# Fitting a nanobody to the helical face of a TetR family protein

The surface covered by this nanobody was mostly helical, a patch of leucines and alanines bordered by charged side chains and the start of the target chain. It belonged to a TetR family transcriptional regulator C-terminal domain-containing protein from Streptosporangiales.

The target sequence: MPVAEVAELAARLVHAELREDRRRTLARYELALEATRRPELRALYDARGRHFRRTAVALLAAAGSNDPERHGDRLVAFAEGLMFYALAGAGAEPGLDDLRTAVRDFLNGVLR

The starting nanobody: EVQLVESGGGLVQAGGSLRLSCVASGIDIEDNILAWYRQPPGNERDWVATIFDIITVYADSVKGRFTVSRDNAKNTLYLQMNSLEPEDTATYYCWDLMEKIWGQGTLVTVSS

This is the structural model for those sequences.
Amino acid sequence: MPVAEVAELAARLVHAELREDRRRTLARYELALEATRRPELRALYDARGRHFRRTAVALLAAAGSNDPERHGDRLVAFAEGLMFYALAGAGAEPGLDDLRTAVRDFLNGVLR
Amino acid sequence: EVQLVESGGGLVQAGGSLRLSCVASGIDIEDNILAWYRQPPGNERDWVATIFDIITVYADSVKGRFTVSRDNAKNTLYLQMNSLEPEDTATYYCWDLMEKIWGQGTLVTVSS
Repeated sequence: MPVAEVAELAARLVHAELREDRRRTLARYELALEATRRPELRALYDARGRHFRRTAVALLAAAGSNDPERHGDRLVAFAEGLMFYALAGAGAEPGLDDLRTAVRDFLNGVLR
Repeated sequence: EVQLVESGGGLVQAGGSLRLSCVASGIDIEDNILAWYRQPPGNERDWVATIFDIITVYADSVKGRFTVSRDNAKNTLYLQMNSLEPEDTATYYCWDLMEKIWGQGTLVTVSS
């Protein structure tokens, strides 16, 4: 699968989280913080994190990564940083073209 | 056990249409990243399209002619192929990016 098309898919997934699943994403961040204090919530939060990671690993493998596990983890961290900065932090909400550029830059950096 | 089974291939004249099916078992296609690939005679497998959630990406060579869809109730992925050209002759495969499983393929022959 061409790297550009992997970037397109990933950018559109992040964009959907920002636009269509905003409330769900903010609730997930609140759960993350609560789970640091309440062990009974840890397993629920970790299960959702595993799904995001599995998605990212599959995309990095499709892009031809030589270390899809490590690069997938970094993609998750990168995407979460973009979303948190836009939704709860000081950042402006990125448009789809901005996300395409950001993800393409990330993939070019890790796939070298 | 995860399995993907393609069907619907056959002989079709140039300009014709054909719909391929990929029936999945052991997974829910709604929760997976699925792709269509094709292998022309004597060549390597080429990426055709990928679907995750409501987002679909296509190879440039098939944009506007091919459409991916799914029926979650039947756990089935479809490839609608229109305006077929002799260059579309190939064995078509369904691929699960997360499970890393191929179907056995279905042959499409487009005659002039």

Residues were numbered sequentially along each chain, without an antibody numbering scheme. Every structure and every effect on binding was computed, and none was measured.

In the starting model, the binder's CDR2 lay across the target's N-terminal stretch, from M1 to L13, and its framework residue W47 rested on target M1, P2 and E5. CDR1 and CDR3 met a helix carrying target R54, T55, L59 and A62. From there, a script made one replacement at a time in the best design so far, the incumbent, and each variant was compared with it.

## F52V

The first replacement put valine in place of CDR2's F52, whose ring lay against target L13 and T55. Once F52V was made, the binder was predicted to grip the target more tightly than the starting design did, and it became the incumbent.

The valine kept target L13, gave up T55 and picked up L9. A compact, branched side chain probably nestled against these leucines more comfortably than a broad ring. In a hydrophobic contact, shape can matter more than size.

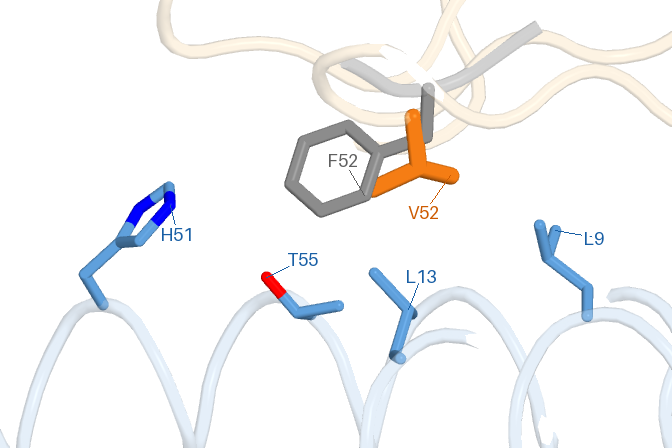
F52V, with the old side chain in gray, the new one in orange, and target L9, L13, H51 and T55 in blue. In every panel, a dashed line is a polar contact in that particular model; the text counts only contacts that most of the models share.

## V57W

Further along CDR2, V57 sat against target E8 and L9, and this variant made it a tryptophan. The prediction for V57W: a far worse binder. The nanobody could no longer be placed reliably on the target, so there were no new contacts to trust. The large indole may simply have had no room beside the helix. Valine stayed.

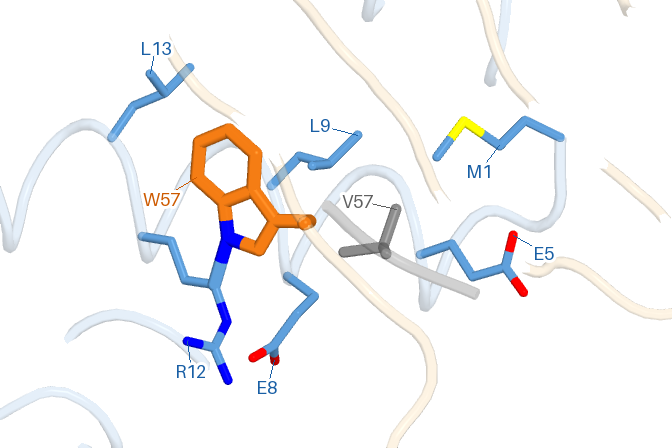
V57W, shown with target M1, E5, E8, L9, R12 and L13.

## I55F

CDR2's I55, which leaned on target L9, R12 and L13, became phenylalanine. Note that I55F was expected to strengthen the complex, and it was carried forward.

The ring retained target R12 and L13 and exchanged L9 for A16, further along the helix. Alanine's small side chain plausibly left a shallow space that a ring could cover. Elsewhere, binder V57 gained contact with target E5, binder K63 formed a salt bridge with that same glutamate, and binder T56 lost its backbone hydrogen bond to target R12. Some of the benefit may therefore have come from a wider resettling.

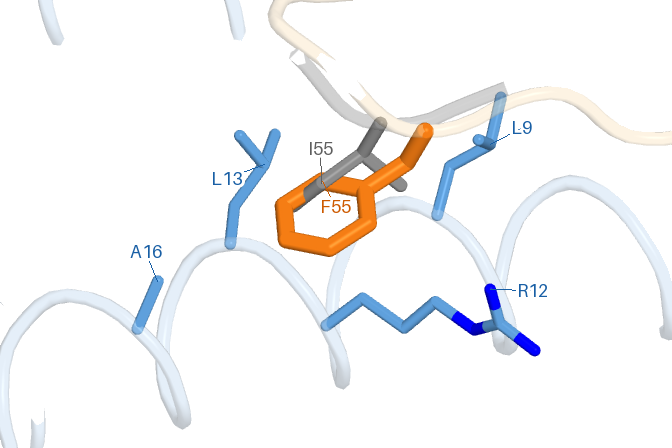
I55F beside target L9, R12, L13 and A16.

## I54R

Next door in CDR2, I54 had no consistent contact with the target and was replaced by arginine. With I54R in place, the modelled grip was tighter than the incumbent's, so the arginine joined V52 and F55 in a new incumbent.

The binder's new R54 formed a salt bridge with D21, in a loop of the target. A long, positively charged side chain could apparently reach an acidic partner to which isoleucine had nothing to offer.

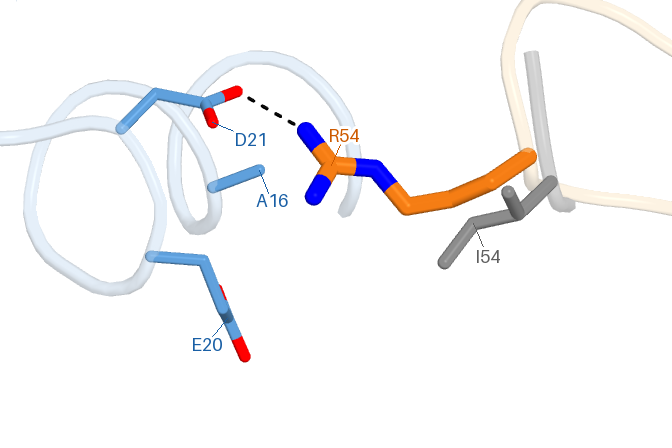
I54R with target A16, E20 and D21.

## D31E

Over in CDR1, D31 only grazed target H51, and glutamate lengthened it while keeping its charge. The computed result of D31E: no real change in binding. The contact with the histidine remained marginal, suggesting that the extra reach found nothing useful. The incumbent stood.

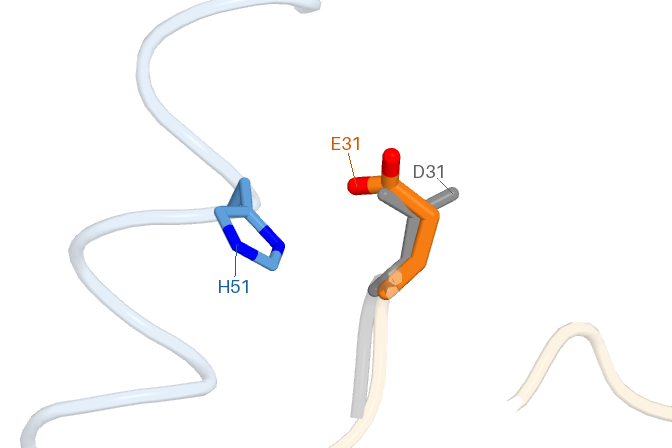
D31E near target H51.

## L97H

CDR3's L97, in faint contact with target A58 and A62, was changed to histidine. L97H was expected to leave the complex essentially unchanged, and it was not kept. The imidazole did settle against target A62, but meeting so small a side chain probably buried too little surface to matter.

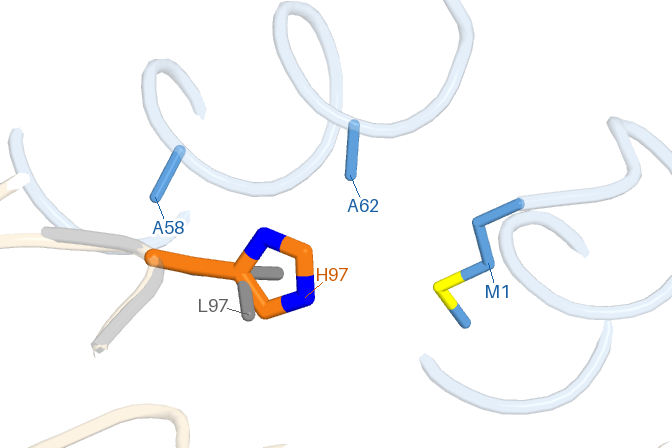
L97H with target M1, A58 and A62.

## Y58L

Y58 in CDR2 just brushed target E5, and here it became leucine. After Y58L, the binder was predicted to hold on about as tightly as the incumbent, which remained in place. Leucine brushed the same glutamate, so the tyrosine's ring and hydroxyl seemed to have contributed little.

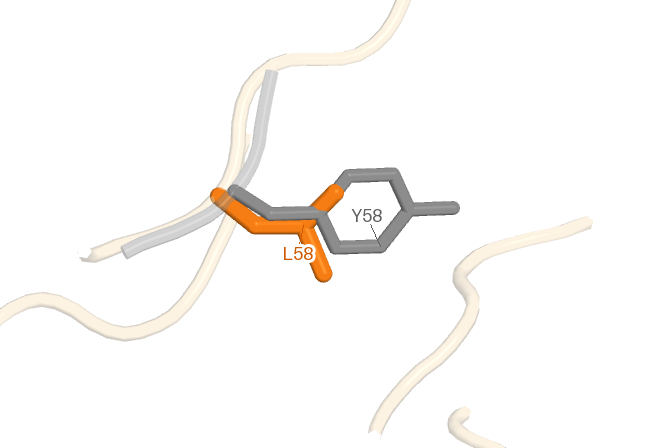
Y58L, with no target residue close enough to be drawn.

## F55I

This variant returned binder position 55 to isoleucine, now with arginine beside it, removing the ring that covered target R12, L13 and A16. F55I: a worse binder, by prediction. The incumbent kept its phenylalanine.

Isoleucine went back to target L9, R12 and L13, leaving A16, and binder V57 lost touch with target E5. The backbone hydrogen bond from binder T56 to target R12 returned, but it was apparently worth less than the packing that came with the ring.

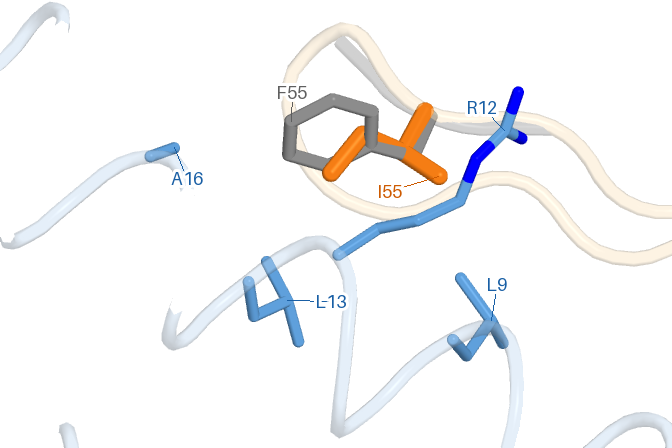
F55I among target L9, R12, L13 and A16.

## T56S

CDR2's T56 made only a glancing contact with target L9. Serine removed its methyl group and preserved its hydroxyl. Note that T56S was expected to leave the complex much as it was. The serine lightly touched target L9 and R12, and the methyl seemed dispensable. The replacement was not adopted.

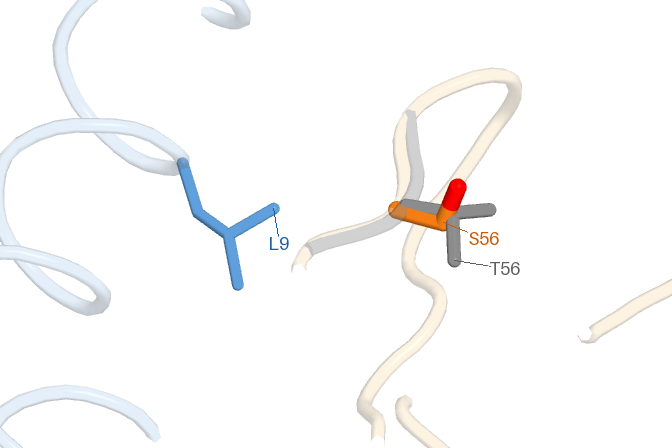
T56S next to target L9.

## V57Y

Binder V57, by now lying against target E5, E8 and L9, was exchanged for tyrosine. Once V57Y was made, the predicted grip was far looser than the incumbent's, and the variant was dropped.

As with tryptophan, no dependable bound arrangement emerged. The similar results from both aromatics suggested a tight space at this position, although there were no reliable contacts to confirm a clash.

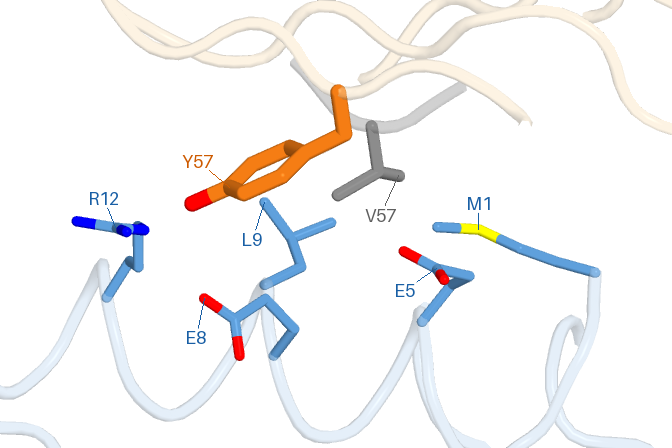
V57Y, shown with target M1, E5, E8, L9 and R12.

## N32M

In CDR1, N32 had no lasting partner on the target and was replaced by methionine. The forecast for N32M: about the same binding. The methionine just reached target R54, while binder M98 lost its contact with target T55. Both shifts may have been minor, or they may have cancelled. Asparagine stayed.

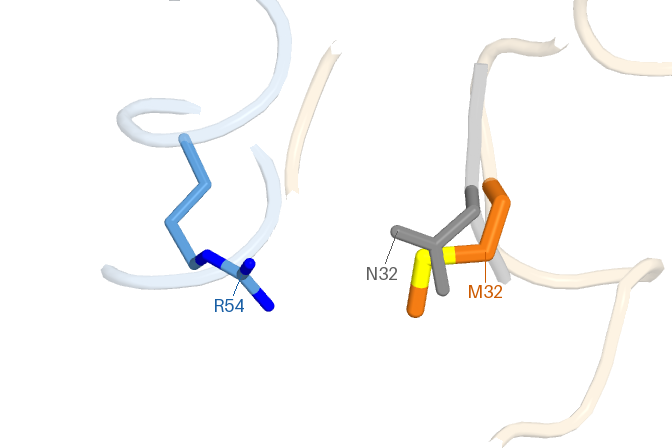
N32M near the target's R54.

## Y58E

Binder Y58, with its slight touch on target E5, was now changed to glutamate. Y58E was expected to make the complex neither stronger nor weaker, and the incumbent held.

The glutamate hardly met target E5, which perhaps limited repulsion between the like charges. Binder R54 gained a salt bridge with target E20, and binder T56 regained its backbone hydrogen bond to target R12. The contacts did not explain why these additions brought no advantage.

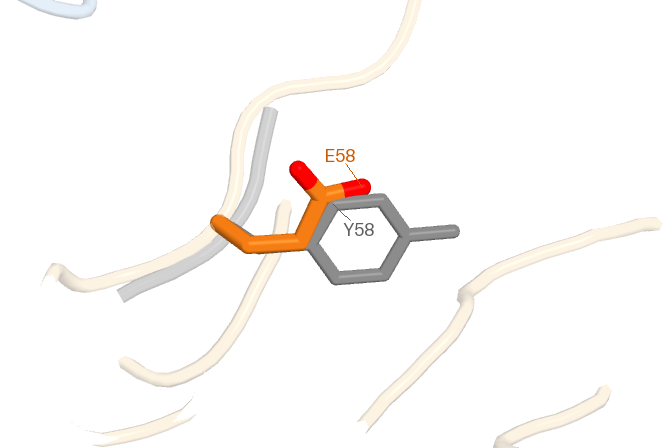
Y58E, with no target residue near enough to appear.

## L97Y

Back in CDR3, tyrosine replaced L97, which had skimmed target A58 and A62. With L97Y, the computed grip roughly matched the incumbent's, so leucine was retained.

The tyrosine rested on target M1 and A62, and binder D53 came against target L13. As with histidine, fuller contact from this position brought no predicted gain, perhaps because it lay at the rim of the interface.

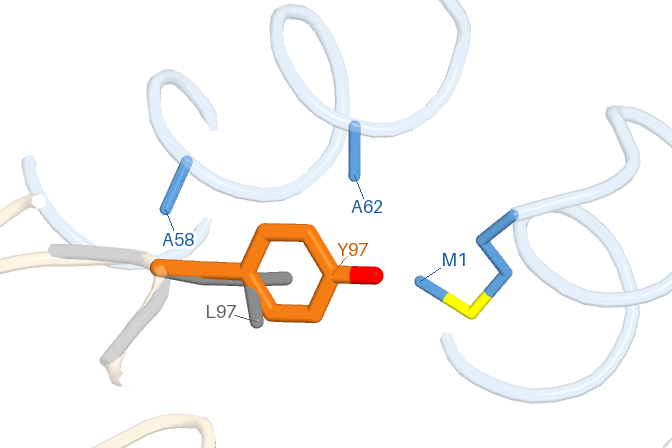
L97Y beside target M1, A58 and A62.

## Y58F

Phenylalanine removed just the hydroxyl from binder Y58, still at the fringe of target E5. Y58F: no appreciable change in predicted binding. The ring's contact with the glutamate stayed faint, consistent with a hydroxyl that had no important partner. The incumbent was unchanged.

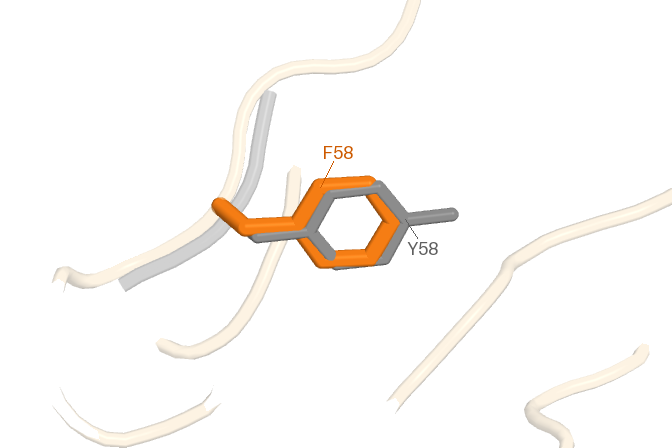
Y58F, with the target too distant to be drawn.

## M98I

CDR3's M98 lay along target R54 and T55, and it gave way to the shorter, branched isoleucine. Note that M98I was expected to leave the complex about as stable as before. It was not carried forward.

Isoleucine only grazed target R54 and A58, and the salt bridge from binder E99 to target R54 disappeared. That these losses were tolerated suggested that this part of CDR3 bore little of the load.

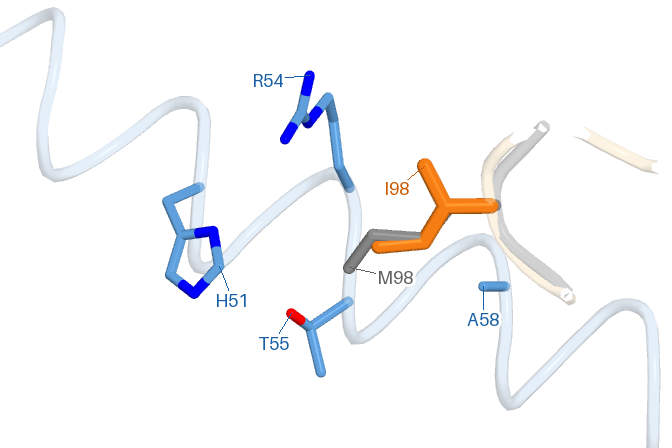
M98I with target H51, R54, T55 and A58.

## Y58H

Histidine then took the place of binder Y58 and its light contact with target E5. Once Y58H was made, the modelled hold was about as firm as the incumbent's, and tyrosine stayed. Histidine, too, scarcely reached the glutamate. Aliphatic, acidic, aromatic and polar replacements had all behaved alike here, probably because the side chain lay largely outside the interface.

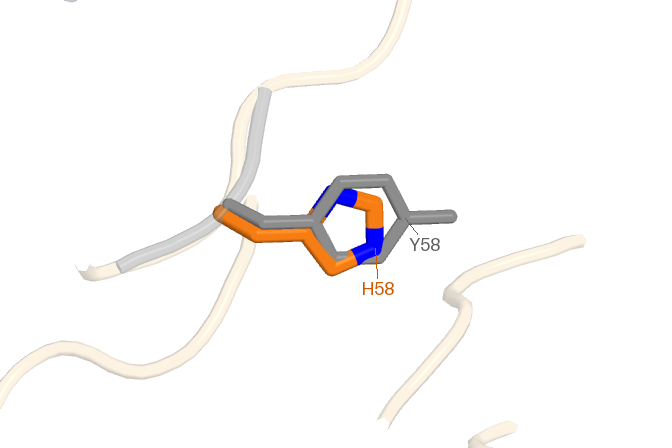
Y58H, with no target residue within drawing range.

## D31S

CDR1's D31, on the outskirts of target H51, lost its charge by becoming serine. The prediction for D31S: much the same binding. Serine touched the histidine only lightly, as aspartate and glutamate had, so neither charge nor length seemed important here. The incumbent remained.

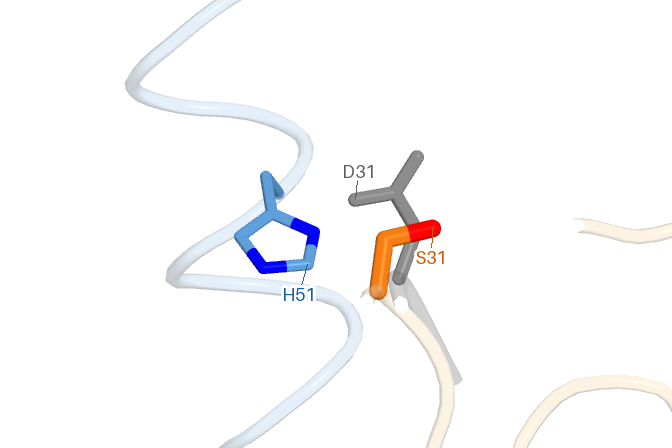
D31S beside target H51.

## F55L

Leucine replaced binder F55, whose ring spanned target R12, L13 and A16. F55L was expected to weaken the complex, and it was set aside.

Leucine held on to target R12 and L13 but missed A16, and binder V57 again lost target E5. Isoleucine had suffered the same losses, which supported the inference that this position needed the ring's reach and shape as well as its hydrophobicity.

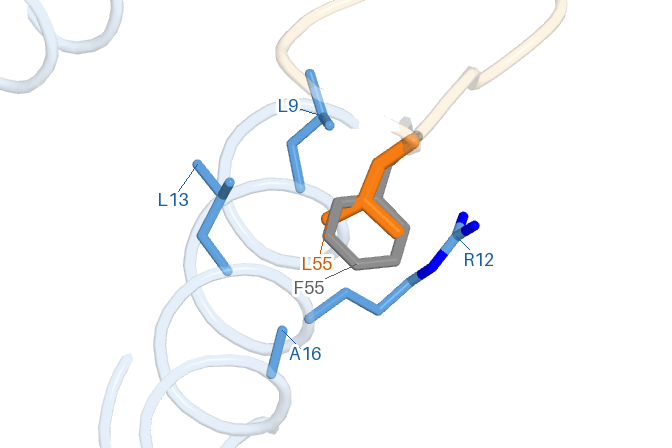
F55L with target L9, R12, L13 and A16.

## T50Q

At the start of CDR2, T50 was tucked against target M1 and L9, and it was changed to glutamine. After T50Q, the binder was predicted to grip more loosely than the incumbent, so threonine was kept.

Glutamine met the same target residues, but contacts shifted further away. Binder L97 settled onto target A58, binder I33 lost target L59, and binder E99 lost its salt bridge with target R54. The longer polar side chain may have suited its hydrophobic neighbours poorly and nudged the nanobody out of position. The broken bridge alone was an unlikely cause, since M98I had lost it without a predicted penalty.

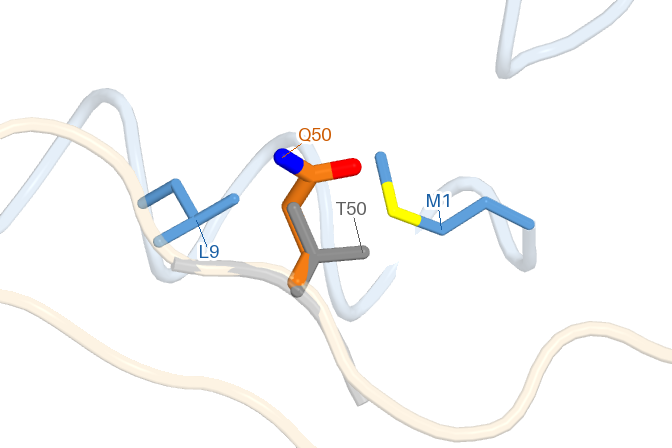
T50Q with target M1 and L9.

## F52V, I54R and I55F together

The best design overall carried F52V, I54R and I55F, all in CDR2. It was predicted to bind far better than the starting nanobody, and its interface was modelled with confidence.

Its sequence: EVQLVESGGGLVQAGGSLRLSCVASGIDIEDNILAWYRQPPGNERDWVATIVDRFTVYADSVKGRFTVSRDNAKNTLYLQMNSLEPEDTATYYCWDLMEKIWGQGTLVTVSS

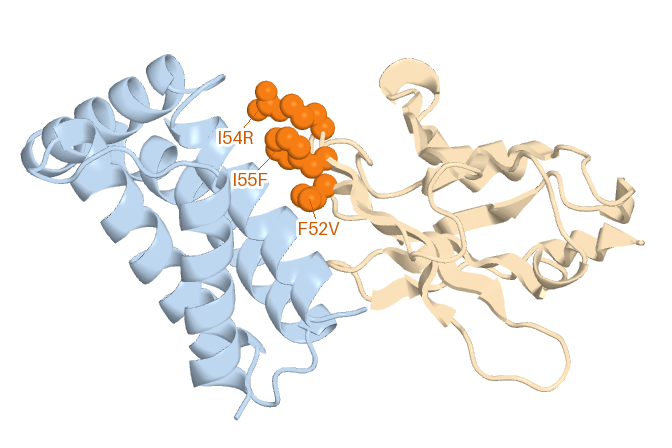
The whole final complex, with the target in pale blue, the binder in pale orange, and the side chains from F52V, I54R and I55F as orange spheres.

## What this target wanted from a binder

Above all, the predictions favored a CDR2 closely fitted to the target's N-terminal helix. That meant a compact hydrophobic residue at binder position 52 against target L9 and L13, and an aromatic ring at binder position 55 over target R12, L13 and A16. Small, branched side chains suited binder positions 50 and 57, with threonine against target M1 and L9 and valine against target E5, E8 and L9.

Around that core, the predictions favored a long, positive side chain at binder position 54, paired with target D21. The final model also had binder K63 bridging to target E5, binder W47 covering the target's N-terminus, and binder I33 on target T55 and L59, though none of these was varied. Binder D53 and D60 remained near the like charges of target D21 and E5, respectively, at an untested cost.

The predictions argued most strongly against large aromatics at binder position 57, and also against glutamine at 50 and leucine or isoleucine at 55. The replacements tried at binder positions 31, 32, 56, 58, 97 and 98 made little difference, even when they added contacts. What the models rewarded was a good fit on the hydrophobic face of the helix, with a complementary charge at its edge.